The target was a DUF2750 domain-containing protein from Bacillales.

Target sequence: MKFIKKFVNKYFSNDMDIFADRLGYCTWSEAKADTFHIFIQPPDLDWYITKLPDNSWAVWNEEGYSPFAFQIFPTWYEAIRTLRNVFEEGNIPEEYWGPEGYENGDDPFSKLPDKSKKIKF

Starting minibinder sequence: MTEEEKKIAIFITDRKLYNYKIMKALGMPEEALDQVIYEIIDLIVQYSPEAADHKQAIFDALKAQ

Predicted complex (target, then binder):
């Protein structure tokens, strides 16, 4: 158990730090802090937007293995609108939509997310 | 391979095919798109072993979509 966990942590930590480096961060811990969960594509595929150090926004999901593929958008508004279109084209029930970084009543299409308001897991 | 294992592999294949179309539409890098195709082919070979002799043809067909 402990040996297997150490082996898994070694390989997954390295792959996530490589992914973070591609996003422009030194470590996954830093990239994760600027990453916002947006929606679930049923049954279990999570979609994210990450604010990059150059103030652009990366859209990605957990398809496959880290380092994950991503596409860069110049603004949050382009990124979140793109993900809304993906969500609607997939006919995904509205209960799976839930952009992080907002208070009740905030509109993600008119306001930037705040990492201090993310839901902790 | 059991019937349950086959059902799971086919389900994952179908999800990857759908996600490939979305990722392509989003303009994700070609090497990332190619990697998804390789994963799809590896799954297909698990439940249809004769596909191992046709990997390049399957790749080309999926890439052309």

All structures and outcomes were computed rather than measured, so every statement about binding is a prediction.

The first variant combined the binder substitutions Met28Gln and Glu39Tyr, and it ranked lower than the starting design, which served as the reference until outperformed. Met28, in a binder loop, had rested against target Ala69 and Phe70, while Glu39, on the binder's second helix, had lain near the similarly charged target Glu63. The variant could not be placed reliably on the target, and neither substitution could be singled out as the cause.

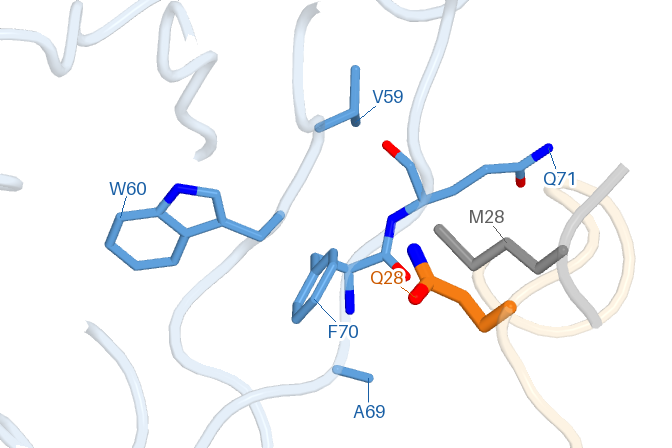
Binder Met28Gln, with the old side chain in gray, the new one in orange, and target Val59, Trp60, Ala69, Phe70 and Gln71 in blue. Only one of the repeated predictions is pictured each time, with dashes for its possible hydrogen bonds; the description keeps to bonds found in a majority of the models.

Phe11Arg with Gly27Leu underperformed in silico. Phe11, on the binder's first helix, had made no consistent contact, whereas Gly27 in its loop had formed a backbone hydrogen bond to target Gln71. Glycine allows backbone conformations that leucine disfavors, so a distorted loop may explain why no dependable complex emerged, although the arginine could also have contributed.

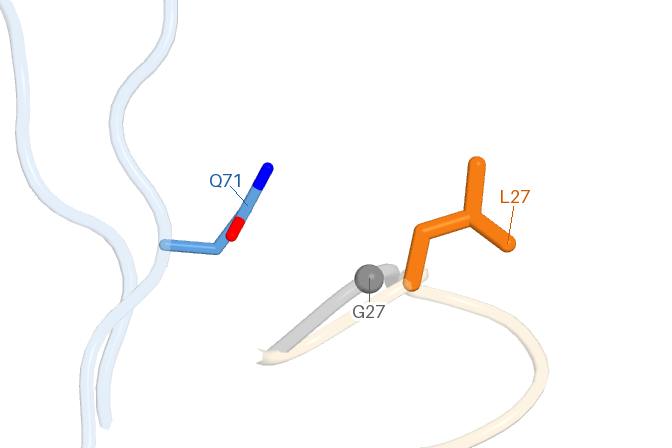
Binder Gly27Leu beside target Gln71.

With Asn19His and Met28Val, the modelled interface deteriorated. Binder Asn19, on the first helix, had hydrogen-bonded to target Asn61 and Glu63 and lain against the latter. The new binding geometry was uncertain. Histidine may have fitted these polar partners poorly, or the short, branched valine may have failed to reach target Ala69 and Phe70.

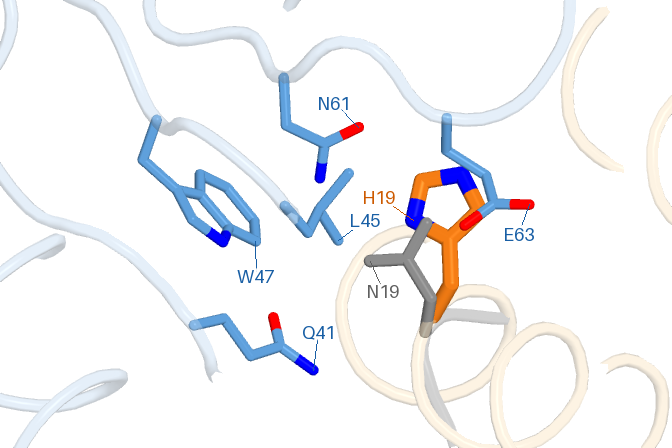
Binder Asn19His, overlaid on the reference pose, with target Gln41, Leu45, Trp47, Asn61 and Glu63.

Met23Arg alone was predicted to impair binding. The methionine, on the binder's first helix, had packed against target Glu63. Although arginine can pair with glutamate, the variant found no well-defined position, suggesting that this site needed uncharged packing more than another positive charge.

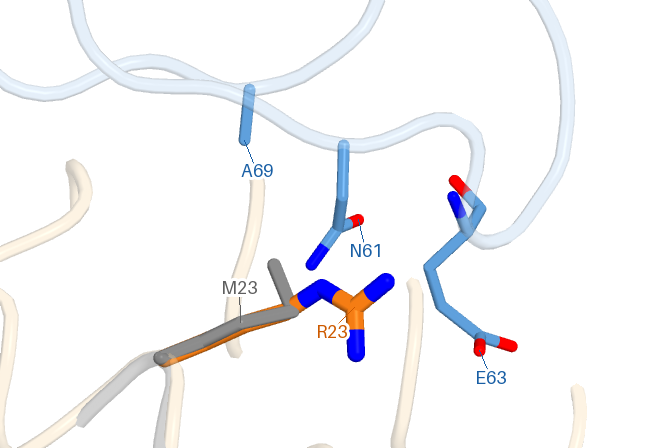
Binder Met23Arg, overlaid on the reference pose, with target Asn61, Glu63 and Ala69.

A variant carrying Lys16Ser and Ala32Phe ranked lower. Lys16, on the binder's first helix, had formed a salt bridge with target Glu63, and Ala32, on its second, had sat against target Ala69. Loss of the charge or crowding by the ring could each have been responsible, but the model was too uncertain to distinguish them.

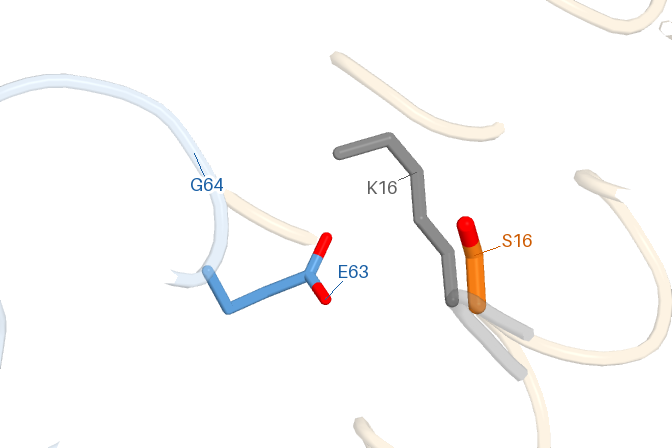
Binder Lys16Ser, overlaid on the reference pose, with target Glu63 and Gly64.

The single substitution Ala32Leu underperformed the reference in silico. No trustworthy contacts could be assigned to the leucine. Since alanine's methyl group had already reached target Ala69, there was probably little room for a larger side chain.

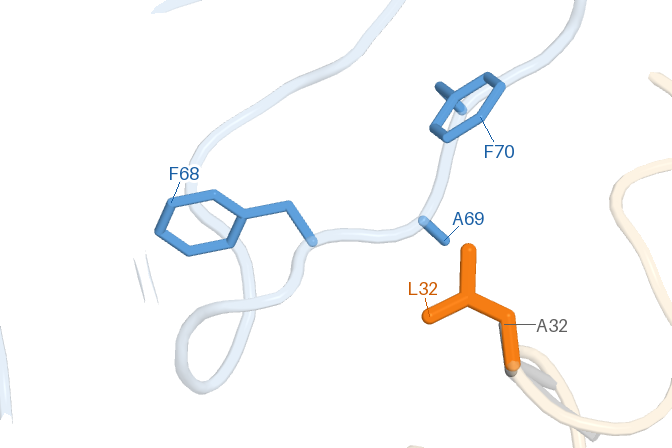
Binder Ala32Leu, overlaid on the reference pose, with target Phe68, Ala69 and Phe70.

Pairing Asn19Arg with Met28Ser was predicted to impair binding, and gave no reliable arrangement of the two chains. Arginine was perhaps too long to reproduce asparagine's hydrogen bonds to target Asn61 and Glu63, while serine offered little surface to target Ala69 and Phe70. This variant did not separate the two effects.

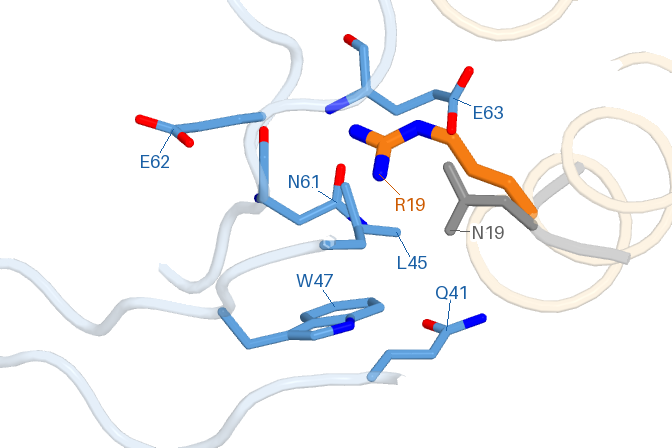
Binder Asn19Arg, overlaid on the reference pose, with target Gln41, Leu45, Trp47, Asn61, Glu62 and Glu63.

Met28Ser by itself ranked lower, leaving the starting design as the reference. Replacing this one side chain was enough to make the binder's placement doubtful. The likely reason was that a small polar residue could not supply methionine's long, flexible, nonpolar contact with target Ala69 and Phe70.

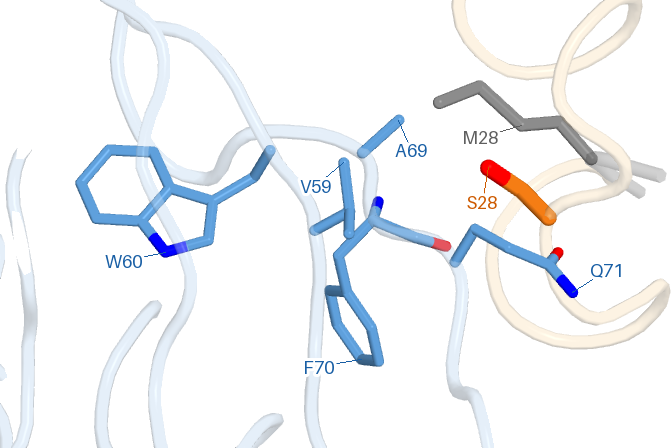
Binder Met28Ser with target Val59, Trp60, Ala69, Phe70 and Gln71.

When Tyr18Phe and Glu39Asp were introduced together, the modelled interface improved. Tyr18, on the binder's first helix, had leaned on target Gln41. Phenylalanine kept that contact and added target Gly90 and Ile92, and binder Arg15 gained packing against target Pro43. Binder Asp39 remained near the negative charge of target Glu63. Removing the hydroxyl may have suited a partly nonpolar surface, but neither substitution could be credited alone. Both were carried forward in the new reference.

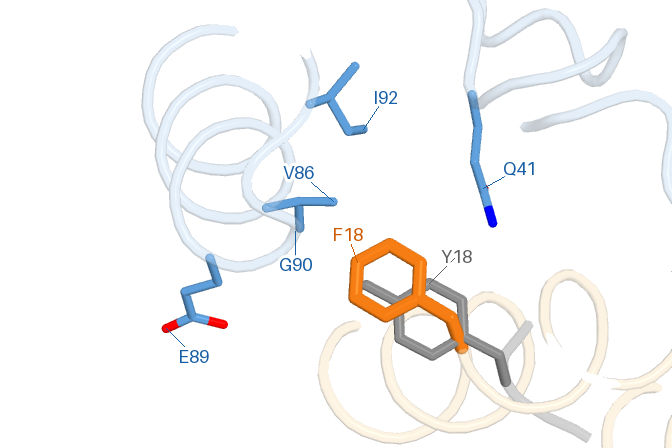
Binder Tyr18Phe with target Gln41, Val86, Glu89, Gly90 and Ile92.

On this background, Ile22Phe underperformed in silico. The isoleucine, on the binder's first helix, had nestled against target Gln41, Trp47 and Val86, whereas the variant had no convincing bound position. As both residues are hydrophobic, the size or shape of the rigid ring was the more plausible difficulty.

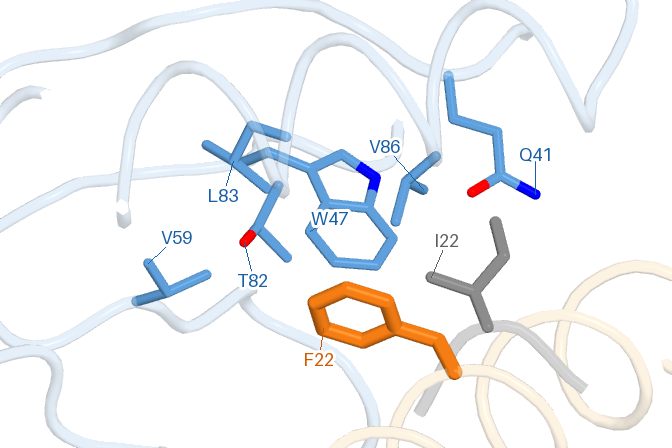
Binder Ile22Phe with target Gln41, Trp47, Val59, Thr82, Leu83 and Val86.

Phe11Leu ranked far higher and became the reference. In the preceding reference, binder Phe11 had packed against target Pro43, which leucine only grazed. The gains lay elsewhere: binder Arg15 added packing against target Gln41 and a salt bridge to target Glu63, and binder Phe18 reached target Glu89. The smaller side chain may have let the first helix settle more favorably on the target.

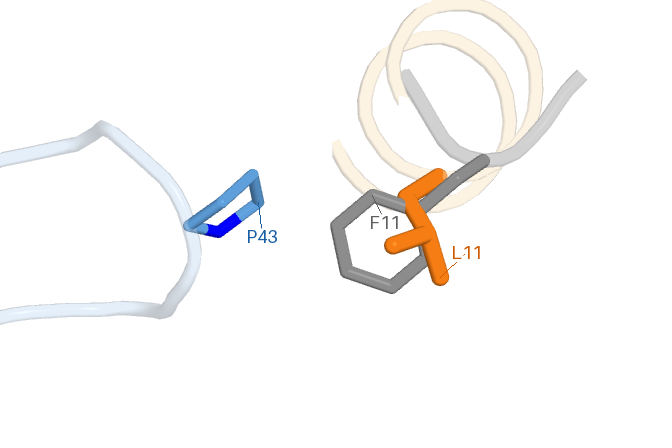
Binder Phe11Leu beside target Pro43.

With Arg15Asp and Ile22Trp, the modelled interface deteriorated sharply. Arg15, on the binder's first helix, had lain along target Gln41, Pro43 and Leu45 and formed salt bridges with target Asp44 and Glu63. Binder Ile22 had contacted target Trp47 and Val86. No credible complex remained. Aspartate would be expected to repel the acidic partners, and tryptophan may have been too bulky, but their shares of the loss were unresolved.

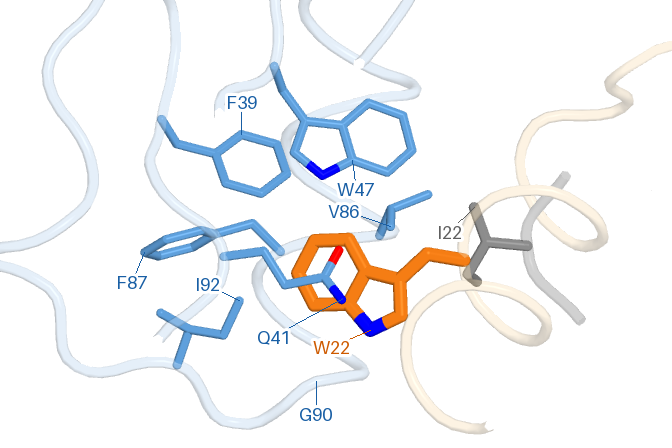
Binder Ile22Trp with target Phe39, Gln41, Trp47, Val86, Phe87, Gly90 and Ile92.

Phe18Thr was predicted to improve binding and was retained in the reference. The ring had contacted target Gln41, Glu89 and Gly90, whereas threonine met the nonpolar target residues Leu45 and Ile92. Binder Arg15 gained a hydrogen bond to the backbone of target Pro42 but lost both salt bridges. Binder Lys16 added packing against target Glu63, and binder Asn19 exchanged a contact with target Leu45 for a hydrogen bond to target Trp47. A compact residue apparently allowed a rearrangement whose gains outweighed these losses.

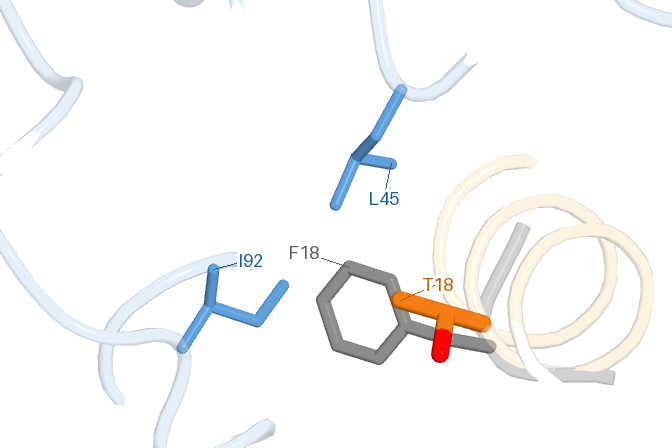
Binder Phe18Thr, with the old binder overlaid on the new pose, beside target Leu45 and Ile92.

Met28Arg ranked far lower than this reference. The binder's methionine had by then been in contact with target Trp47 as well as Ala69 and Phe70, and its replacement left the binding mode undefined. Arginine is also long and flexible, so the result suggested that length could not compensate for a charge on this nonpolar patch.

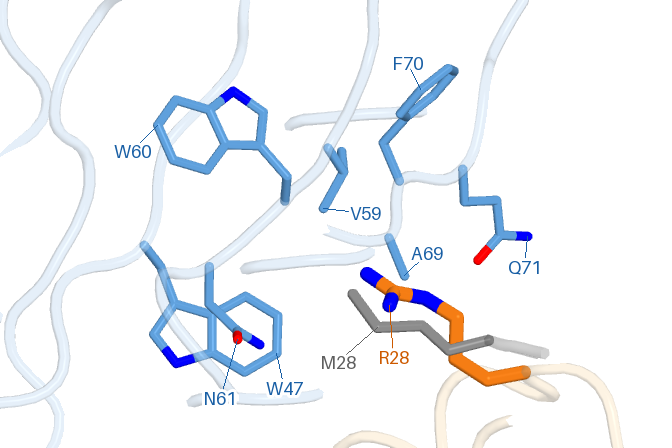
Binder Met28Arg with target Trp47, Val59, Trp60, Asn61, Ala69, Phe70 and Gln71.

Ala32Leu, tested on the updated background, was predicted to impair binding severely. Binder Ala32 had only brushed target Ala69, so loss of that contact hardly explained so large an effect. Crowding by leucine would fit the earlier results at this position, although no reliable structure was available to confirm it.

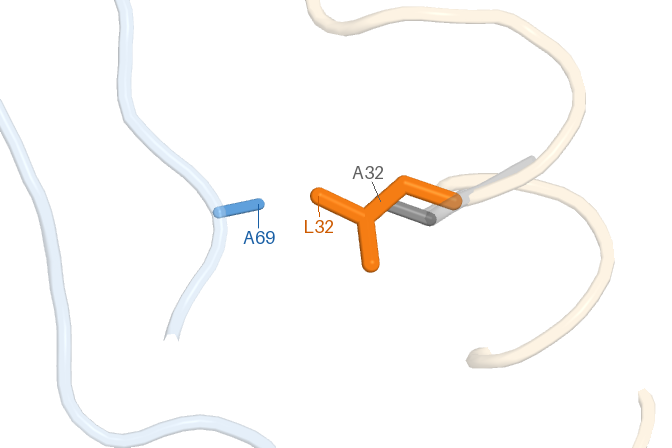
Binder Ala32Leu, overlaid on the reference pose, beside target Ala69.

Glu30Thr ranked about level with the reference and was not carried forward. Neither side chain at this position on the binder's second helix made a lasting contact with the target, which probably explained why the charge mattered so little.

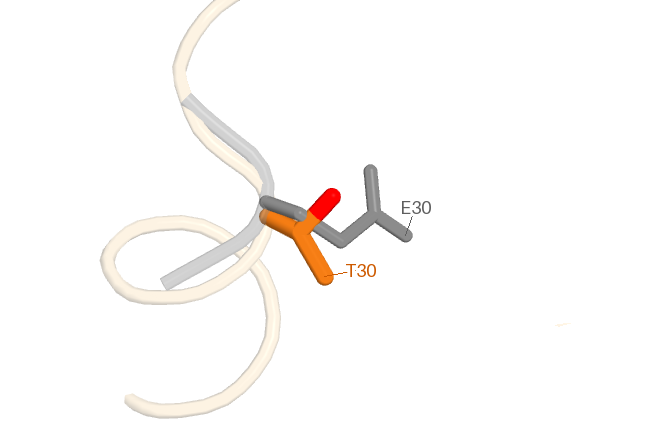
Binder Glu30Thr, with no target residue close enough to be drawn.

The best design overall therefore carried Phe11Leu, Tyr18Thr (by way of phenylalanine) and Glu39Asp. It ranked far higher than the starting design, and its interface was predicted with confidence.

Final minibinder sequence: MTEEEKKIAILITDRKLTNYKIMKALGMPEEALDQVIYDIIDLIVQYSPEAADHKQAIFDALKAQ

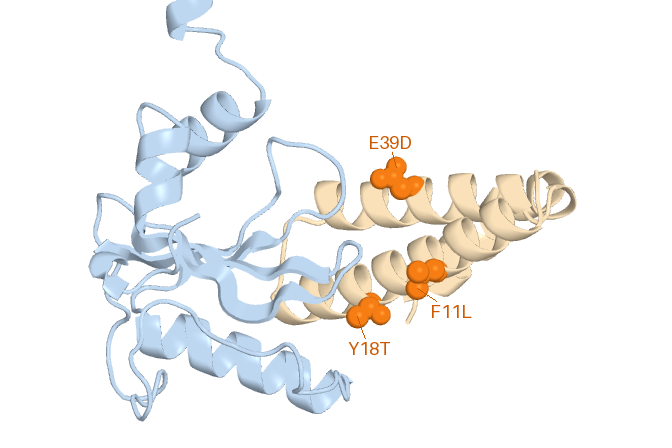
The whole final complex, with the target in pale blue, the binder in pale orange and the side chains that differ from the start as orange spheres.

Taken together, the predictions favored a binder whose first helix and adjoining loop covered the nonpolar surface around target Trp47 with aliphatic side chains. Binder Ile22, Met23, Leu26 and Met28 all met that ring, with Ile22 extending to target Val86, Phe87 and Ile92, and Met28 to target Ala69 and Phe70. Backbone hydrogen bonds linked binder Leu26 and Gly27 to target Gln71. The polar part of the interface was carried by binder Arg15, hydrogen-bonded to the backbone of target Gln41, Pro42 and Pro43, by binder Lys16, paired with target Glu63, and by binder Asn19, hydrogen-bonded to target Trp47 and Glu63. The case for keeping these three residues and Gly27 rested on their contacts and on double substitutions only.

The predictions also favored smaller residues over aromatic ones at binder positions 11 and 18, namely leucine and threonine. Binder Asp39 was retained without separate evidence of benefit, and position 30 appeared tolerant. The changes to avoid in the binder were an aromatic ring at position 22, arginine at 23, a small polar or positively charged residue at 28, and added bulk at 32.